Interviewer: What is the target?

Designer: A MafI family immunity protein from Teredinibacter turnerae, possibly just one domain of it.

Interviewer: The target's sequence is MFNLAGEIRQILFSFENSVNGIPCAAKINGFHSGVKDFMLFTLRNAREYLEVGEFLLSFESLCDNLYEIDYPLTKHEIQSLFQIAEIMKLKKERYLFINELGSKISPEEKYSQKSYLS

The starting binder, an 89-residue miniprotein, is MSEKEKRRIRAVMRFLEFLVEFLKEGKVDLETAIEAAEESLKKLKDNDPKARELAEEFEKRLGEAGGSSSEDLIALFLAFVEALEEVER

A model of the two together, with the target as the first chain:
Amino acid sequence: MFNLAGEIRQILFSFENSVNGIPCAAKINGFHSGVKDFMLFTLRNAREYLEVGEFLLSFESLCDNLYEIDYPLTKHEIQSLFQIAEIMKLKKERYLFINELGSKISPEEKYSQKSYLS
Amino acid sequence: MSEKEKRRIRAVMRFLEFLVEFLKEGKVDLETAIEAAEESLKKLKDNDPKARELAEEFEKRLGEAGGSSSEDLIALFLAFVEALEEVER
């Protein structure tokens, strides 16, 4: 049985856990500690939308920001995001891009690479 | 405009809003915020012909922003968020 708010809350909790492993030194566009801070901002913002019942804005703000930094997603995370989009009955072209974020490495592993730490 | 193009525009808008929050809180200096914004715009310039002219204008204004106050930079970022929102529609 699917509950839209519960599914969004669960994926936000999952991302919160994966974000904890990201090095504070990892940067976006030369930005000090930017990757971790950007994701924490993203999750806070998506949770705020969720709390006022703006489920589409919660989902879209999350996915837009994942895409902006090329955040690596597991297959399970992609499936969960697709499930949320399907519960909302979104046209496939509005969420198929999430597949582009599929990766075999974790956020911790990706953002520990030298290109992100300089 | 395709959904892919709309997502890229929204991602830049939200990243600029993130930078605005950090500027207001004193968590980033002006030069770092300008550089981060410029890097975010590269995706639009390279991949979105409809937003290219706006991104180039924003980039030019960013290059002129050295010496501005944080309030002036925040206003510039928010103005470009509004302009991007109109293009995305």
């Amino acid at each position: 049985m699917f509950n839209l708010a519960g599914e969004i809350r669960q994926i936000l909790f999952s991302f919160e856990n994966s974000v904890n492993g990201i090095p504070c030194a990892a940067k976006i566009n030369g930005f000090h500690s930017g990757v971790k801070d950007f994701m924490l901002f993203t999750l806070r913002n998506a949770r705020e939308y969720l709390e006022v019942g703006e489920f589409l804005l919660s989902f879209e703000s999350l996915c837009d920001n994942l895409y902006e930094i090329d955040y690596p997603l597991t297959k399970h995370e992609i499936q969960s995001l697709f499930q949320i989009a399907e519960i909302m009955k979104l046209k496939k072209e509005r969420y198929l891009f999430i597949n582009e974020l599929g990766s075999k490495i974790s956020p911790e592993e990706k953002y520990s690479q030298k290109s992100y730490l300089s | 405009m395709s959904e892919k193009e709309k997502r890229r525009i929204r991602a830049v808008m939200r990243f600029l809003e993130f930078l605005v929050e950090f500027l207001k809180e004193g968590k980033v200096d002006l030069e770092t915020a300008i550089e981060a914004a410029e890097e975010s715009l590269k995706k639009l310039k390279d991949n979105d012909p409809k937003a290219r002219e706006l991104a180039e204008e924003f980039e030019k204004r960013l290059g002129e922003a050295g010496g501005s106050s944080s309030e002036d930079l925040i206003a510039l970022f928010l103005a470009f968020v509004e302009a991007l929102e109109e293009v995305e529609r």

Where does it sit?

Designer: Mainly with its first helix against a largely helical site. There the target offers aromatic Phe31, Phe38, Phe41 and Phe97, acidic Asp37, Glu60, Asp64, Glu68 and Glu93, and basic Arg44 and Arg94. All structures and binding changes here are computational predictions, not observations.

Interviewer: What does Arg14Leu do to the binder?

Designer: It is predicted to weaken binding. In the first helix, Arg14 touches the target's Ser61 and Asn65 and forms a salt bridge with its Asp64. The mutant cannot be placed reliably, but leucine's lack of charge is a likely cause.

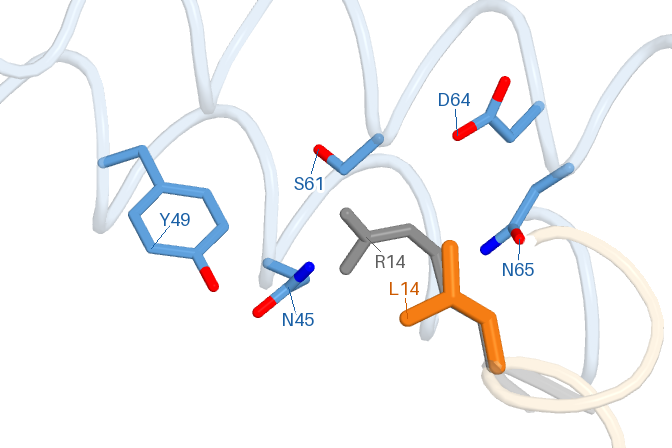
Arg14Leu near the target's Ser61, Asp64 and Asn65, with the old side chain gray, the new one orange and target residues blue. Dashes in these pictures mark polar contacts in a single prediction; the text follows the consensus of the predictions, so the two can differ.

Interviewer: And Phe15Glu with Glu39Tyr?

Designer: Predicted affinity decreases. Phe15 rests against the target's Ile28, Phe38 and Glu68, while Glu39, in the second helix, meets its Asn29. A carboxylate would suit Phe15's oily and acidic neighbours poorly, though the pose is uncertain and either edit could be responsible.

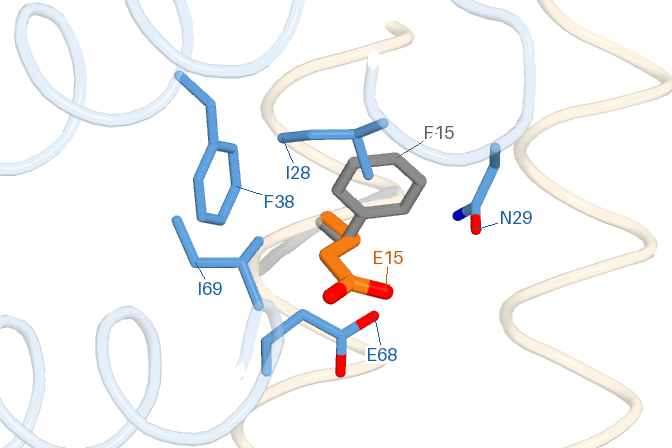
Phe15Glu laid onto the earlier pose, near the target's Ile28, Phe38 and Glu68.

Interviewer: What about Glu59Ile?

Designer: Predicted binding is essentially unchanged. Neither side chain at this third-helix position keeps contact with the target, so the starting binder remains the best design so far.

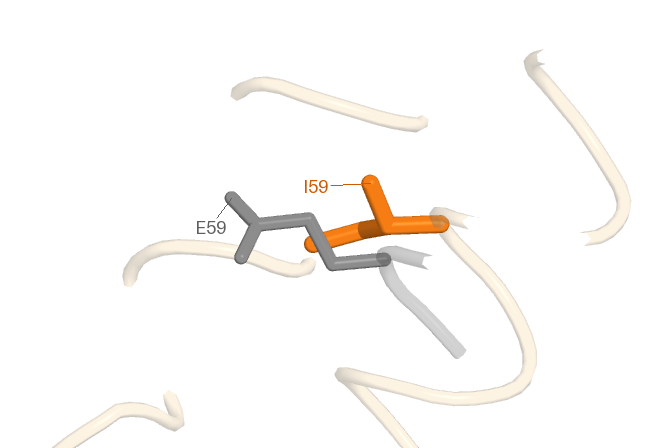
Glu59Ile, with no target residue close enough to draw.

Interviewer: Arg7Ala together with Glu21Asp?

Designer: Predicted affinity stays about level, and neither is kept. In the first helix, alanine still touches the target's Phe97, as arginine does. The shorter Asp21 loses Glu21's salt bridge to the target's Arg44 and only grazes its Phe41. A new bridge from the binder's Lys4 to the target's Glu100 may compensate.

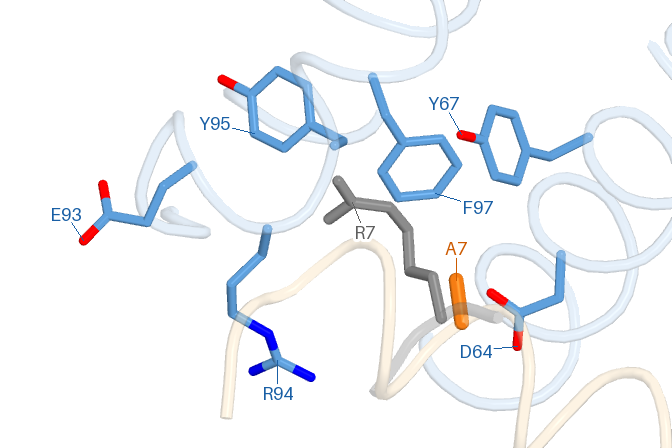
Arg7Ala near the target's Asp64, Tyr67 and Phe97.

Interviewer: How does Ala11Asp fare?

Designer: It is inferior by the score. Ala11, in the first helix, lies against the target's Glu68. No dependable pose emerges, but an added negative charge there probably causes repulsion.

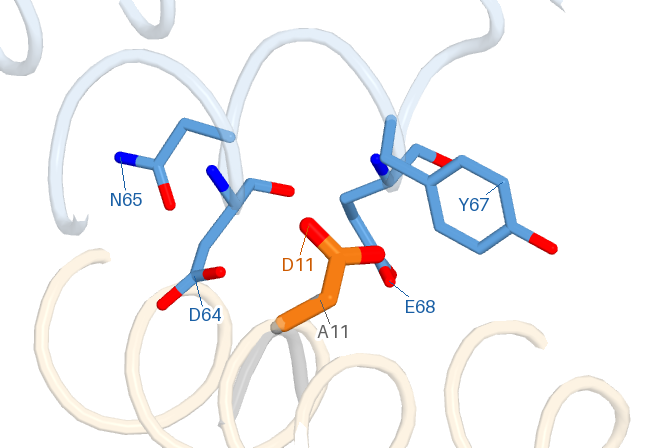
Ala11Asp laid onto the earlier pose, near the target's Asp64 and Glu68.

Interviewer: And Arg8Lys with Glu21Lys?

Designer: Predicted binding is reduced. Arg8 has no lasting target contact, whereas Glu21 pairs with the target's Arg44. That makes the charge reversal the likelier culprit, though the edits come together and the mutant's placement is unclear.

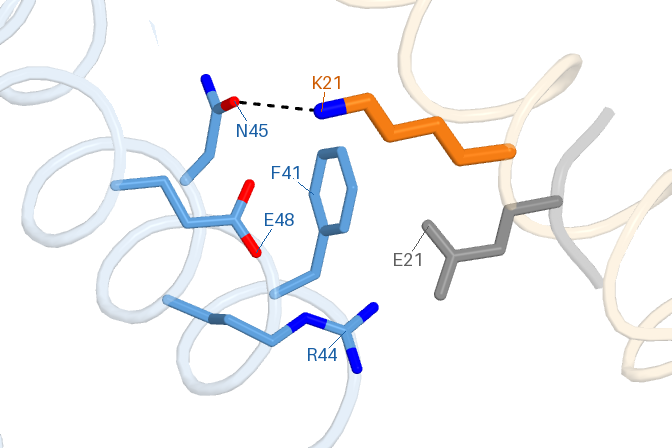
Glu21Lys near the target's Phe41 and Arg44.

Interviewer: What happens with Arg7Phe and Phe18Trp?

Designer: The pair is predicted to weaken binding. Arg7 touches the target's Phe97, and Phe18, farther along the same helix, nestles among its Phe31, Asp37, Phe38 and Phe41. Either new ring might fit badly; without a trustworthy pose, the cause stays open.

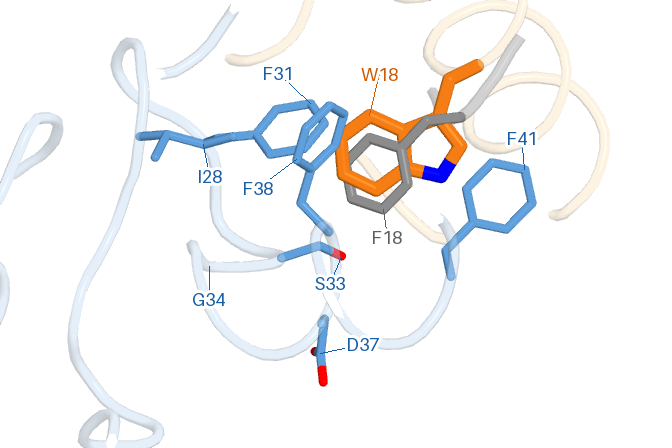
Phe18Trp near the target's Phe31, Asp37, Phe38 and Phe41.

Interviewer: What about Phe22Met?

Designer: Predicted binding is improved, making this the best design so far. Both side chains touch the target's Asp37 from the first helix. Flexible methionine may settle more easily, but the contacts don't explain the gain: the binder's Phe18 and Leu19 actually lose touch with the target's Phe31.

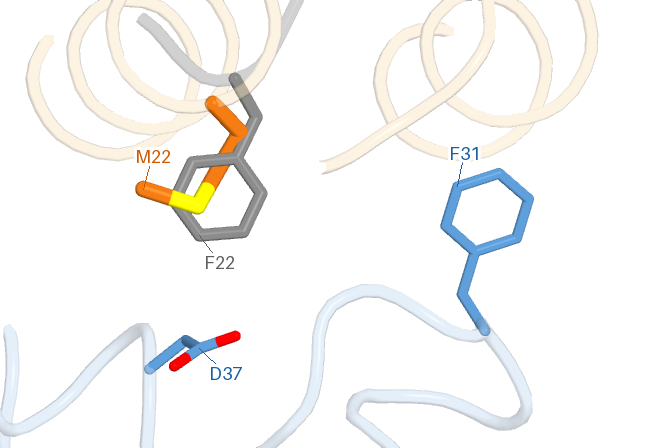
Phe22Met near the target's Phe31 and Asp37.

Interviewer: And Glu3Asp on that design?

Designer: Predicted affinity decreases. Near the start of the first helix, Glu3 lies against the target's Glu93 and Arg94, despite sharing Glu93's charge. Aspartate touches only Arg94, suggesting that reach matters here.

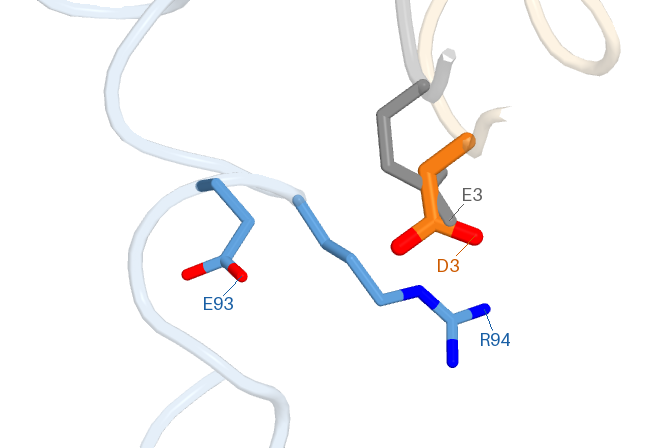
Glu3Asp near the target's Glu93 and Arg94.

Interviewer: How about Glu21Arg?

Designer: Predicted binding is sharply reduced, and the model finds no convincing pose. Glu21 rests on the target's Phe41 and bridges to its Arg44. Arginine would set positive against positive, a reading that also fits the lysine mutant and the tolerated aspartate.

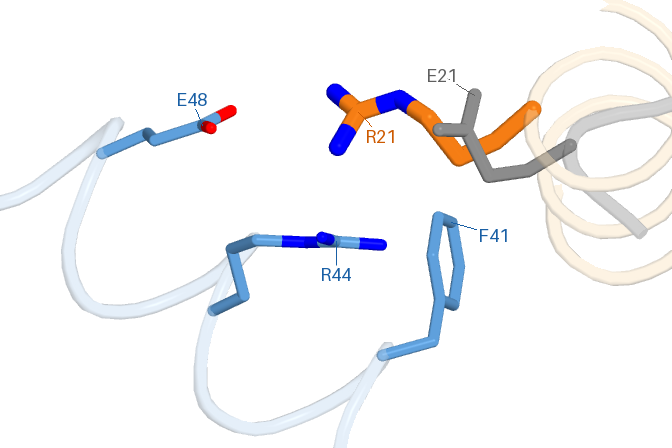
Glu21Arg near the target's Phe41 and Arg44.

Interviewer: Ala11Ile with Thr32Gln?

Designer: They are predicted to strengthen binding greatly, and both join Phe22Met in the best design so far. Where Ala11 now only brushes the target's Glu68, isoleucine lies against both it and Asp64, plausibly filling space without aspartate's charge. In the second helix, position 32 trades contact with the target's Phe31 for a faint one with its His32, which the binder's Glu35 also meets. Neither edit can be credited alone.

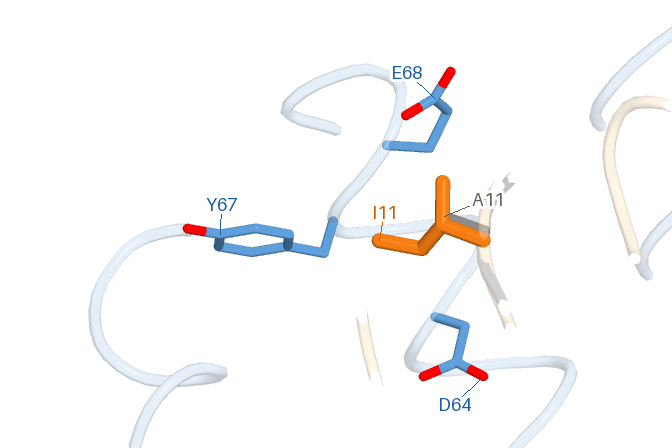
Ala11Ile near the target's Asp64, Tyr67 and Glu68.

Interviewer: What does Glu3Lys do?

Designer: Predicted affinity decreases steeply. In this background Glu3 forms a salt bridge with the target's Arg94. Lysine touches only the target's Glu93, and the binder's Arg10 loses its bridge to the target's Glu60. Facing Glu93 with an opposite charge apparently cannot repay those losses.

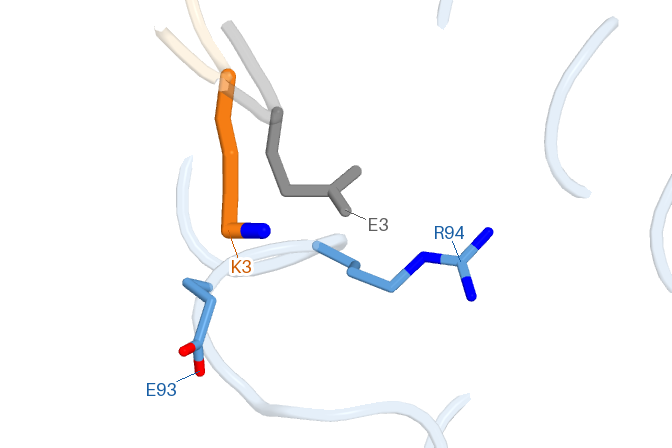
Glu3Lys near the target's Glu93 and Arg94.

Interviewer: And Phe18Ser?

Designer: Predicted binding is about the same, so it is not kept. Phe18 contacts the target's Ser33, Asp37, Phe38 and Phe41. Serine retains Phe41 and, as the binder shifts, hydrogen-bonds to the target's Asn65. The binder's Ile11 also reaches the target's Tyr67, so rearrangement may offset the missing ring.

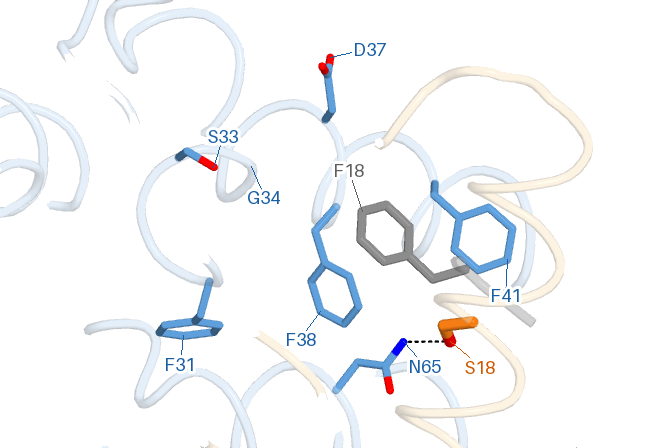
Phe18Ser near the target's Asp37, Phe38, Phe41 and Asn65.

Interviewer: What about Arg7Gln?

Designer: It is superior by the score and is added to the best design so far. Glutamine keeps arginine's contact with the target's Phe97 and adds a hydrogen bond to its Asp64, which its amide may be well placed to reach. The binder's Glu25 also gains a salt bridge with the target's Arg44.

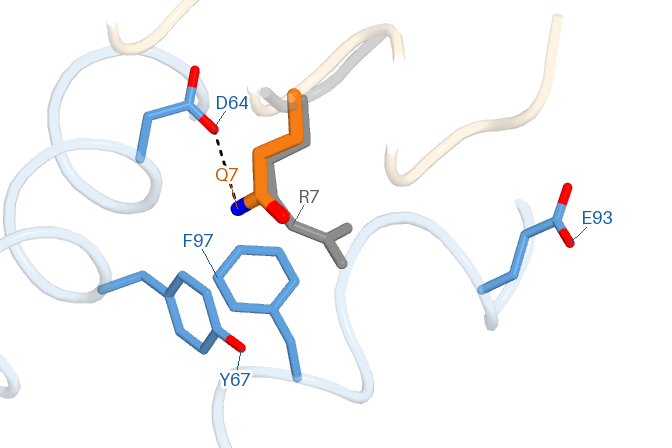
Arg7Gln near the target's Asp64 and Phe97.

Interviewer: Glu3Tyr with Glu39Leu?

Designer: Together they are predicted to weaken binding substantially. Tyrosine still touches the target's Glu93 and Arg94 but cannot form the salt bridge. Leu39 meets the target's Ile69, whereas Glu39 only skims its Gly30. The binder shifts, losing the links from Gln7 to the target's Asp64 and from Arg10 to its Glu60. Either edit could drive this.

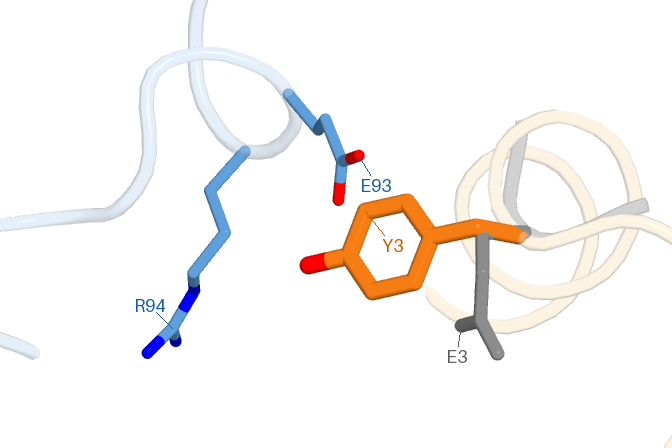
Glu3Tyr near the target's Glu93 and Arg94, with the old binder laid onto the new pose.

Interviewer: And Glu17Asn?

Designer: Predicted affinity decreases markedly, which the contacts don't explain: both side chains only graze the target's Phe41. Asparagine is a poor helix former and might unsettle the first helix, but that is conjecture.

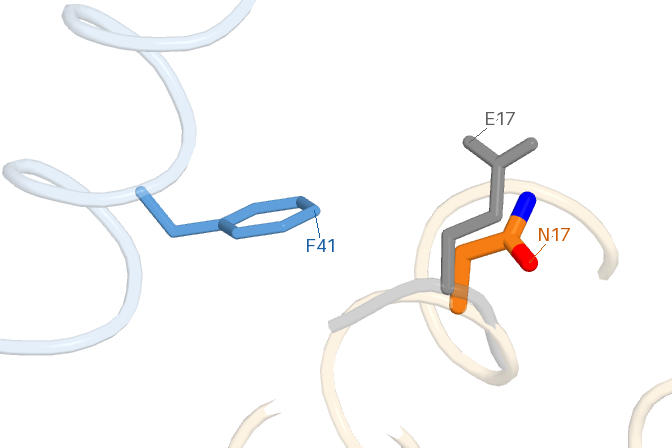
Glu17Asn near the target's Phe41.

Interviewer: Which design is best overall?

Designer: The one carrying Arg7Gln, Ala11Ile, Phe22Met and Thr32Gln. Its predicted binding is greatly improved over the start, and its interface is modelled with confidence.

Its sequence is MSEKEKQRIRIVMRFLEFLVEMLKEGKVDLEQAIEAAEESLKKLKDNDPKARELAEEFEKRLGEAGGSSSEDLIALFLAFVEALEEVER

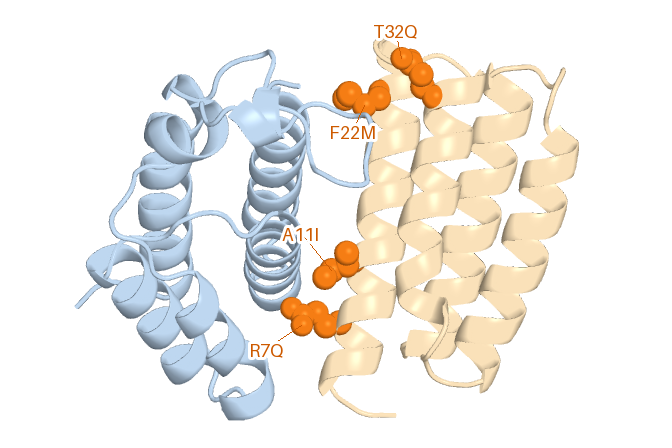
The final complex, with the target pale blue, the binder pale orange and side chains that differ from the start as orange spheres.

Interviewer: So what does this target want from a binder?

Designer: The predictions favor a first helix that matches the site's charges. Binder Arg10 and Arg14 meet the target's Glu60 and Asp64, Glu3 pairs with its Arg94, and Glu21 and Glu25 with its Arg44. They also favor glutamine at binder position 7, methionine at 22, and isoleucine at 11 together with glutamine at 32. Binder Phe15 and Phe18 cover the target's aromatic patch, though serine is tolerated at 18.

They disfavor a positive charge at binder positions 3 or 21, a shorter acid at 3, aspartate at 11, leucine at 14 and asparagine at 17. Glutamate at 15 and larger rings at 7 or 18 are suspect, but appear only in paired edits.